# Editing a minibinder against a Cyclobacteriaceae ATP-binding protein

Our starting design was an 85-residue minibinder that laid its second and third helices against a largely helical patch of its target, an ATP-binding protein from a Cyclobacteriaceae bacterium. Every structure and binding outcome here was computed, and none was measured.

The target sequence, possibly one domain of the protein: MKNSIQISCKRQNLKDVRKFVASNLEQTKLTAVDINALILAVDEVCANVIIHSNKCDENQKLEVFAELKKEEVIFEVIDNGLGYDLRKHEAPNLKDIVKAKRKGGVGLLLVQKIMDEIDFVPYNKGHIIRLVKHI

The starting binder: SEEAEPERLLRRMRRRFREFRASFRRDGGPDPEEVLKQMLLLFLQAYQEISNKPDNDDYRYLVILYILMFLEIVERRRRRRRRRR

Predicted starting complex, target first:
């Protein structure tokens, strides 16, 4: 099953994305820990798109797709800008983050620890950020 | 009524973490794995409360660091149980 949500590119609207993710996971056998971790991962990706994408201002829309399959759940975040390719950057370990005092790398590290697969798929003039969790 | 600011929430979370550490070695207590999962869930829920207000990025960052720490602890414990002596 596949559905989507569109929100204005405002960080205050991310609560609706969090609810959207939660609702798509209600009928799975995922634990509450797993569900809340997935909500966080999608939220962090969306926040990065809103903050860093040059095509996501308040007059633009952010779209998130969710697909529940037999053995996995897939979330896709549409980034119409240059994007941030998580695959091209090694996430520093926790010691390096604390030592370097880098705030931006912490969210990336978290997404990488939560998700089983992270893909950047070219799409129009931007990217689809594809997040896969095996269930 | 006005609810707690992010500092009050983080102070509460730090207290719960200290209580968790103190309870870690109690005999007859809950399974340490379940206590770790409960602490992780508590901080994941705190993430959502803090994230509802976009001005809370520094607090959000701190909560993420706690979540990362808990995830690492859970993973290290899983690796130890898979290894036999």
């Amino acid at each position: 099953m596949k559905n989507s949500i569109q929100i204005s590119c405002k960080r205050q609207n991310l609560k609706d994305v969090r609810k959207f993710v939660a609702s798509n996971l209600e009928q799975t056998k995922l634990t509450a820990v797993d569900i809340n971790a997935l909500i966080l991962a999608v939220d962090e990706v969306c926040a990065n798109v809103i903050i860093h994408s040059n095509k996501c201002d308040e007059n633009q829309k952010l779209e998130v797709f969710a697909e529940l399959k037999k053995e996995e759940v897939i979330f896709e975040v549409i980034d119409n800008g240059l994007g941030y390719d998580l695959r091209k950057h090694e996430a520093p370990n926790l010691k390096d983050i604390v030592k370097a005092k880098r705030k931006g790398g912490v969210g990336l590290l978290l997404v990488q620890k939560i998700m089983d697969e992270i893909d950047f798929v070219p799409y129009n003039k931007g990217h689809i950020i594809r997040l896969v969790k095996h269930i | 009524s006005e609810e707690a600011e992010p500092e009050r929430l983080l102070r509460r979370m730090r207290r719960r973490f200290r209580e968790f550490r103190a309870s870690f070695r109690r005999d007859g207590g809950p399974d340490p794995e379940e206590v770790l999962k409960q602490m992780l869930l508590l901080f994941l829920q705190a993430y959502q409360e803090i994230s509802n207000k976009p001005d809370n990025d520094d607090y959000r960052y701190l909560v993420i660091l706690y979540i990362l720490m808990f995830l690492e602890i859970v993973e290290r414990r899983r690796r130890r149980r898979r290894r036999r002596r």

On helix 2, the binder's L40, L41 and L44 covered a stretch of the target including A32, V33, N36, A37 and L40. Further along, the binder's Y47, Q48 and N52 made hydrogen bonds. On helix 3, the binder's Y61, I64, L65 and L68 lay against the target around V106, L109 and L110, while its D57, R60 and E72 formed salt bridges with the target's R11, E44 and K113, respectively.

Each mutant was built on the best design so far, which we will call the reference, and compared with it.

## N52F

Grafting N52F onto the starting design was predicted to loosen its grip on the target. The binder's N52, on helix 2, had formed a hydrogen bond with the target's R18. Phenylalanine lay against both R11 and R18 of the target, but its ring has no oxygen to accept that bond. The added packing apparently did not make up for the lost polar contact, and we kept the asparagine.

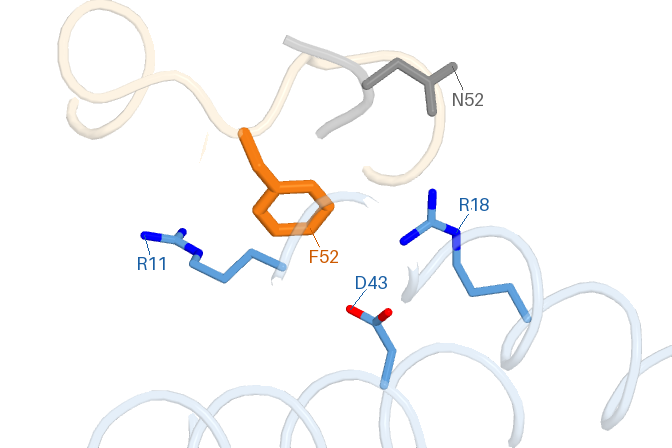
N52F near the target's R11, R18 and D43, with the old binder laid onto the new pose, the old side chain in gray, the new one in orange and target residues in blue. In every panel, a dashed line is a polar contact in that particular model; the text counts only contacts that most of the models share.

## D57Q

The D57Q mutant showed essentially unchanged predicted binding. On helix 3, the binder's D57 had paired with the target's R11, whereas neutral glutamine only grazed it. This salt bridge seemed to contribute little, perhaps because water competes well for charges at the edge of an interface. The reference stayed as it was.

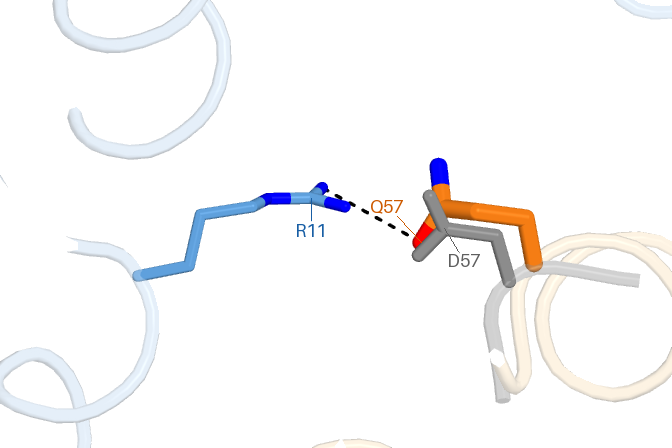
D57Q beside the target's R11.

## Y47W

With Y47W, binding was expected to increase relative to the reference. The binder's Y47, on helix 2, had rested on the target's L40 and D43 and made hydrogen bonds to D43 and E44. Tryptophan gave up those bonds but kept the packing and extended it to the target's R18 and I39. Elsewhere, the binder's I67 reached the target's L40 and its L71 reached K113, while its Q48 stopped packing against R18.

We can infer that a broader ring, covering both hydrophobic residues and the arginine, was worth more here than tyrosine's hydroxyl. This mutant became the reference.

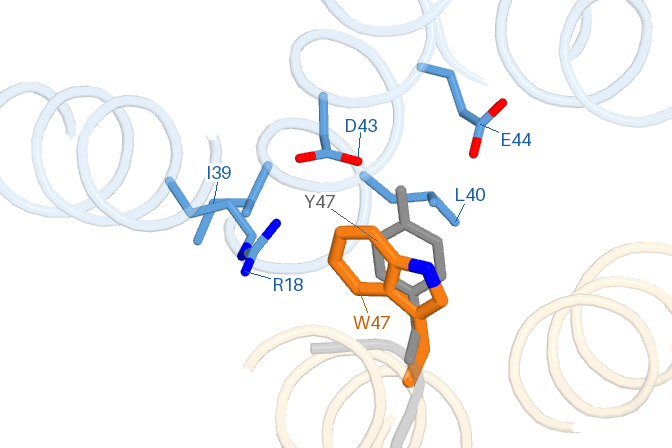
Y47W among the target's R18, I39, L40, D43 and E44.

## F70L

In the F70L mutant, the modelled bond with the target was about as strong as in the reference. Neither phenylalanine nor leucine at this helix 3 position touched the target consistently, so the interface presumably had little to gain or lose. We did not carry the edit forward.

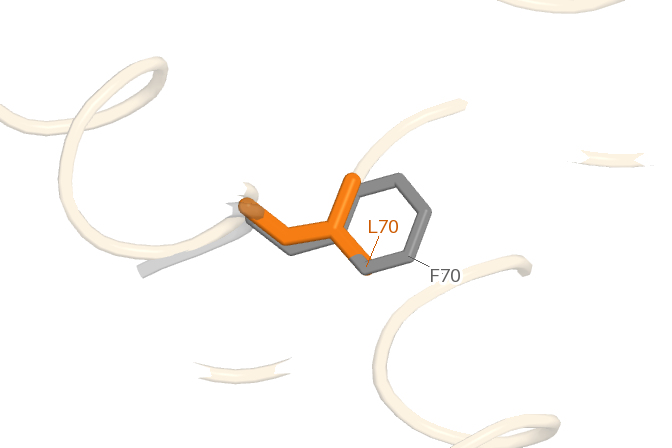
F70L, with no target residue close enough to be drawn.

## N52F alongside W47

For the binder carrying N52F, now together with W47, the predicted association was disfavored relative to the reference. The hydrogen bond to the target's R18 again gave way to simple packing. The binder's W47 also lost touch with the target's I39, and its L71 with K113. Seeing the same outcome in both backgrounds strengthened the case that R18 preferred a polar partner here, so N52 stayed.

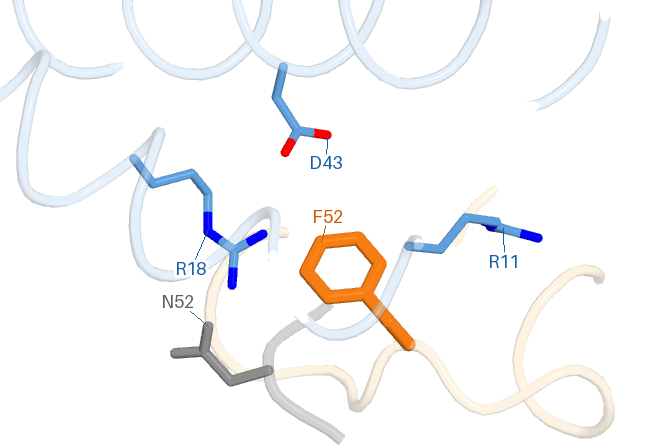
N52F near the target's R11, R18 and D43, with the old binder laid onto the new pose.

## L41R

Putting L41R into the reference was predicted to loosen its grip sharply. The binder's L41, on helix 2, had covered the target's A32 and V33, and arginine retained only V33. These small nonpolar side chains offer nothing to balance a charge, which probably made arginine a poor replacement. The edit was dropped.

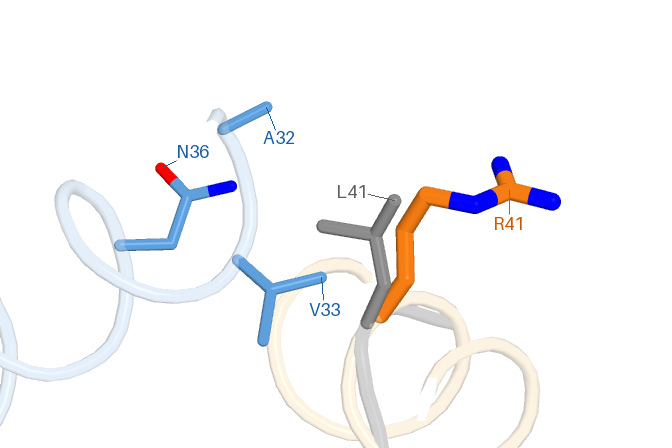
L41R beside the target's A32, V33 and N36.

## L68R

The L68R mutant showed much poorer predicted binding. On helix 3, the binder's L68 had nestled against the target's L109 and L110. Arginine touched only L110, and the binder's I67 came away from the target's L40. The likely problem was bringing a positive charge onto a hydrophobic surface, with the target's positive K113 also nearby. The reference kept its leucine.

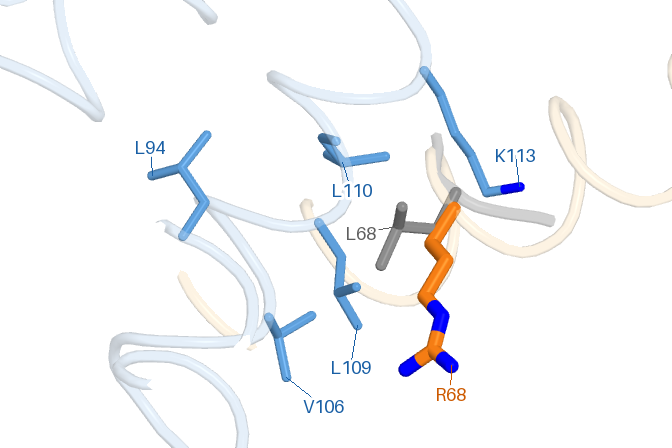
L68R among the target's L94, V106, L109, L110 and K113.

## L71K

With L71K, binding was expected to fall far below that of the reference. The binder's L71, one turn further along helix 3, had leaned on the target's K113. Leucine can pack along the hydrocarbon stem of a lysine, whereas a second lysine might repel it. That explanation remained tentative, because the mutant could not be placed on the target with confidence. We set it aside.

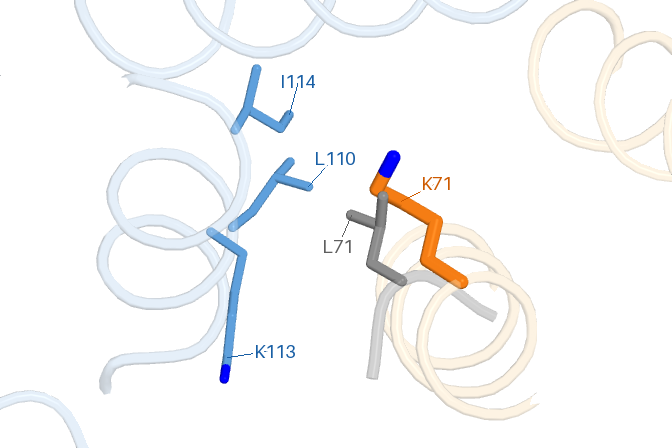
L71K near the target's L110, K113 and I114.

## L40Y

In the L40Y mutant, the modelled bond was far weaker than in the reference. The binder's L40, on helix 2, had touched the target's V33, and tyrosine touched A37 as well. Across the interface, the binder's L65 gained the target's V98, while its E72 lost the salt bridge to K113.

These contacts did not readily explain so large a drop. The bulky ring may have fitted poorly, even while reaching more of the target. Leucine stayed.

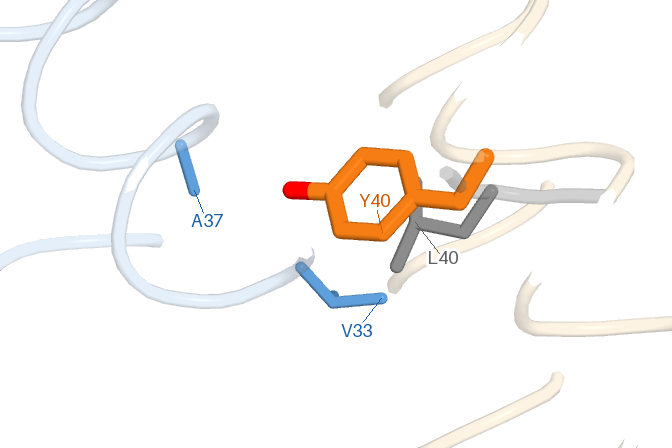
L40Y against the target's V33 and A37.

## I64E

For the binder carrying I64E, the predicted association was favored over the reference. On helix 3, the binder's I64 had packed against the target's V106 and L110. Glutamate retained only L110 and brought its negative charge close to the target's E44. The binder also lost the packing of W47 on the target's I39 and of I67 on the target's L40, along with the salt bridge from its E72 to K113.

Lost packing and neighboring like charges would ordinarily count against an edit, so the contacts left this gain unexplained. The mutant, carrying both W47 and E64, became the reference.

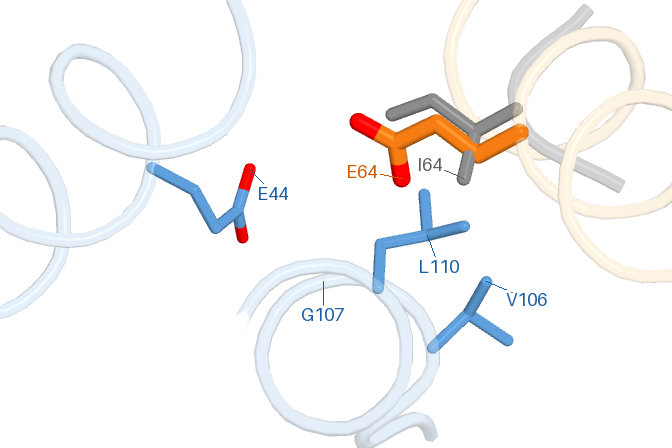
I64E among the target's E44, V106, G107 and L110.

## D55T

Grafting D55T onto the reference was predicted to leave its grip about the same. This binder residue sat in the loop between helices 2 and 3, where neither side chain made a lasting contact with the target. The binder's L44 lost its contact with the target's L40, at no evident cost. We kept D55.

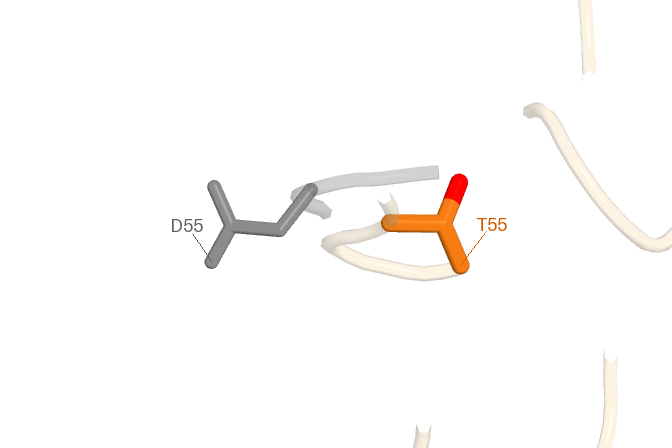
D55T, with no target residue near enough to be shown.

## L68V

The L68V mutant showed about the same computed binding as the reference. Like the binder's leucine, valine packed against the target's L109, L110 and K113, and the salt bridge from the binder's E72 to K113 returned. Taken with the arginine result, this suggested that nonpolar character mattered more at position 68 than exact size. With no clear gain, the edit was not adopted.

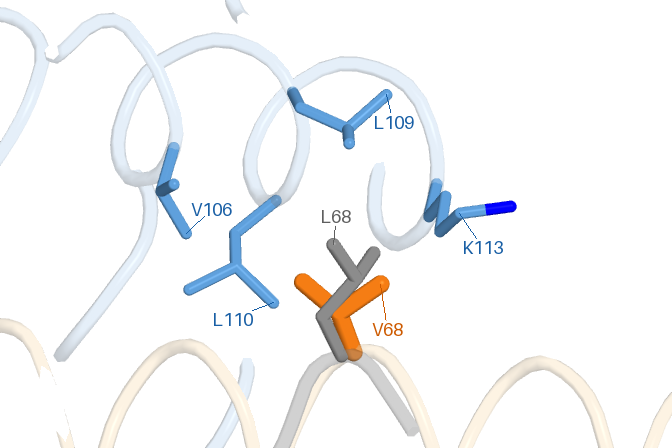
L68V against the target's V106, L109, L110 and K113.

## I67K

With I67K, binding was expected to decrease steeply. The binder's I67, on helix 3, had rested on the target's L110. Lysine instead formed a salt bridge with the target's E44, and the pose shifted. Helix 3 picked up contacts with the target's K101, V106 and L110, but on helix 2 the binder's L41 lost the target's V33, and its L44 lost the target's A37 and L40.

The new charge pair seemed to come at the expense of hydrophobic packing on the other helix. We kept the isoleucine.

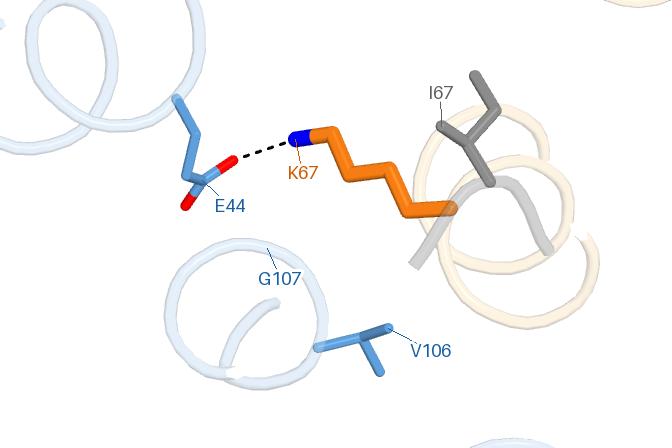
I67K near the target's E44, V106 and G107, with the old binder laid onto the new pose.

## L44Q

In the L44Q mutant, the predicted bond was much weaker than in the reference. The binder's L44, on helix 2, had sat among the target's N36, A37 and L40. Glutamine lost A37, and the binder moved. Its L41 left the target's A32 and V33, and its W47 left R18. New contacts, including a hydrogen bond from W47 to the target's D43, did not compensate.

Although glutamine is close to leucine in size, its amide is costly to bury, which may have unsettled this part of the helix. The reference was unchanged.

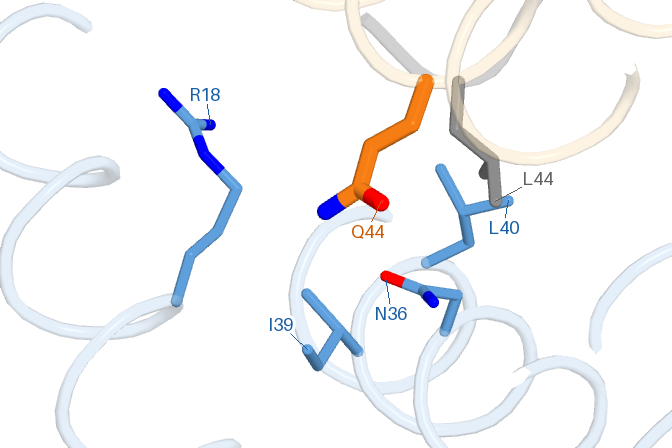
L44Q among the target's R18, N36, I39 and L40, with the old binder laid onto the new pose.

## W47K

For the binder carrying W47K, the predicted association was strongly disfavored. Lysine formed salt bridges with the target's D43 and E44, but gave up the ring's packing on the target's R18 and L40. Contacts along helix 2 rearranged: some appeared, while the binder's L41 lost the target's A32 and V33, and its L44 lost A37.

Tryptophan had now outperformed tyrosine in one comparison and lysine in another. Both results suggested that broad packing counted for more here than polar bonds to the acidic pair. W47 stayed.

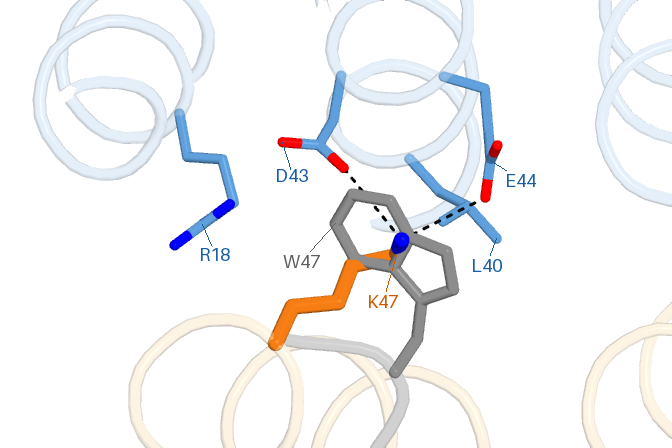
W47K near the target's R18, L40, D43 and E44, with the old binder laid onto the new pose.

## K37M

Adding K37M was predicted to leave the grip essentially unchanged. The binder's K37, on helix 2, had only brushed the target's V33, and methionine packed against it. That nonpolar pairing was chemically reasonable but perhaps too peripheral to matter, and we did not keep it.

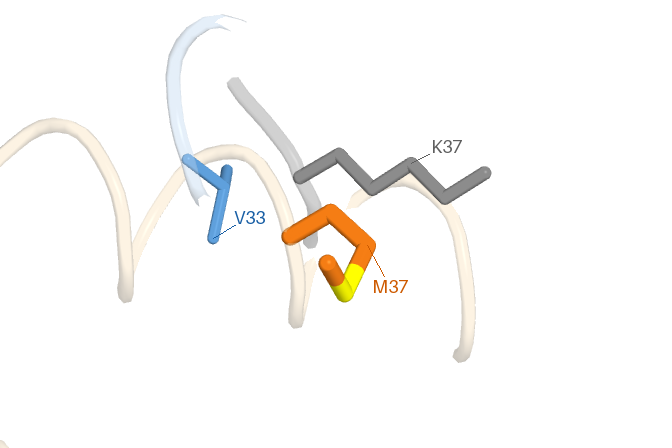
K37M beside the target's V33.

## The final design

The best design overall carried Y47W and I64E. It had a confidently modelled interface and was predicted to bind far better than the starting design.

The final binder: SEEAEPERLLRRMRRRFREFRASFRRDGGPDPEEVLKQMLLLFLQAWQEISNKPDNDDYRYLVELYILMFLEIVERRRRRRRRRR

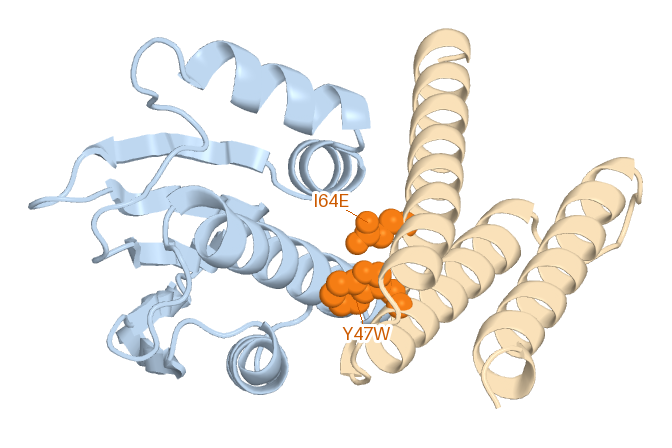
The final complex, with the target in pale blue, the binder in pale orange and the side chains changed by Y47W and I64E as orange spheres.

## What this target wants

The predictions favored nonpolar packing from both helices. On helix 2, that meant leucines at binder positions 40, 41 and 44, covering the target's A32, V33, A37 and L40, and a broad ring at 47, with tryptophan the best of those tried. Asparagine at binder position 52, hydrogen bonded to the target's R18, was preferred to phenylalanine.

On helix 3, they favored isoleucine at 67, leucine or valine at 68 and leucine at 71, facing the target's L109, L110 and K113. Glutamate was preferred to isoleucine at binder position 64, though for no clear reason. The edits at binder positions 37, 55, 57 and 70 made little difference.

The predictions argued against positive charges at binder positions 41, 47, 67, 68 and 71, glutamine at 44 and tyrosine at 40. Above all, they disfavored trading hydrophobic packing for a salt bridge to the target's D43 or E44.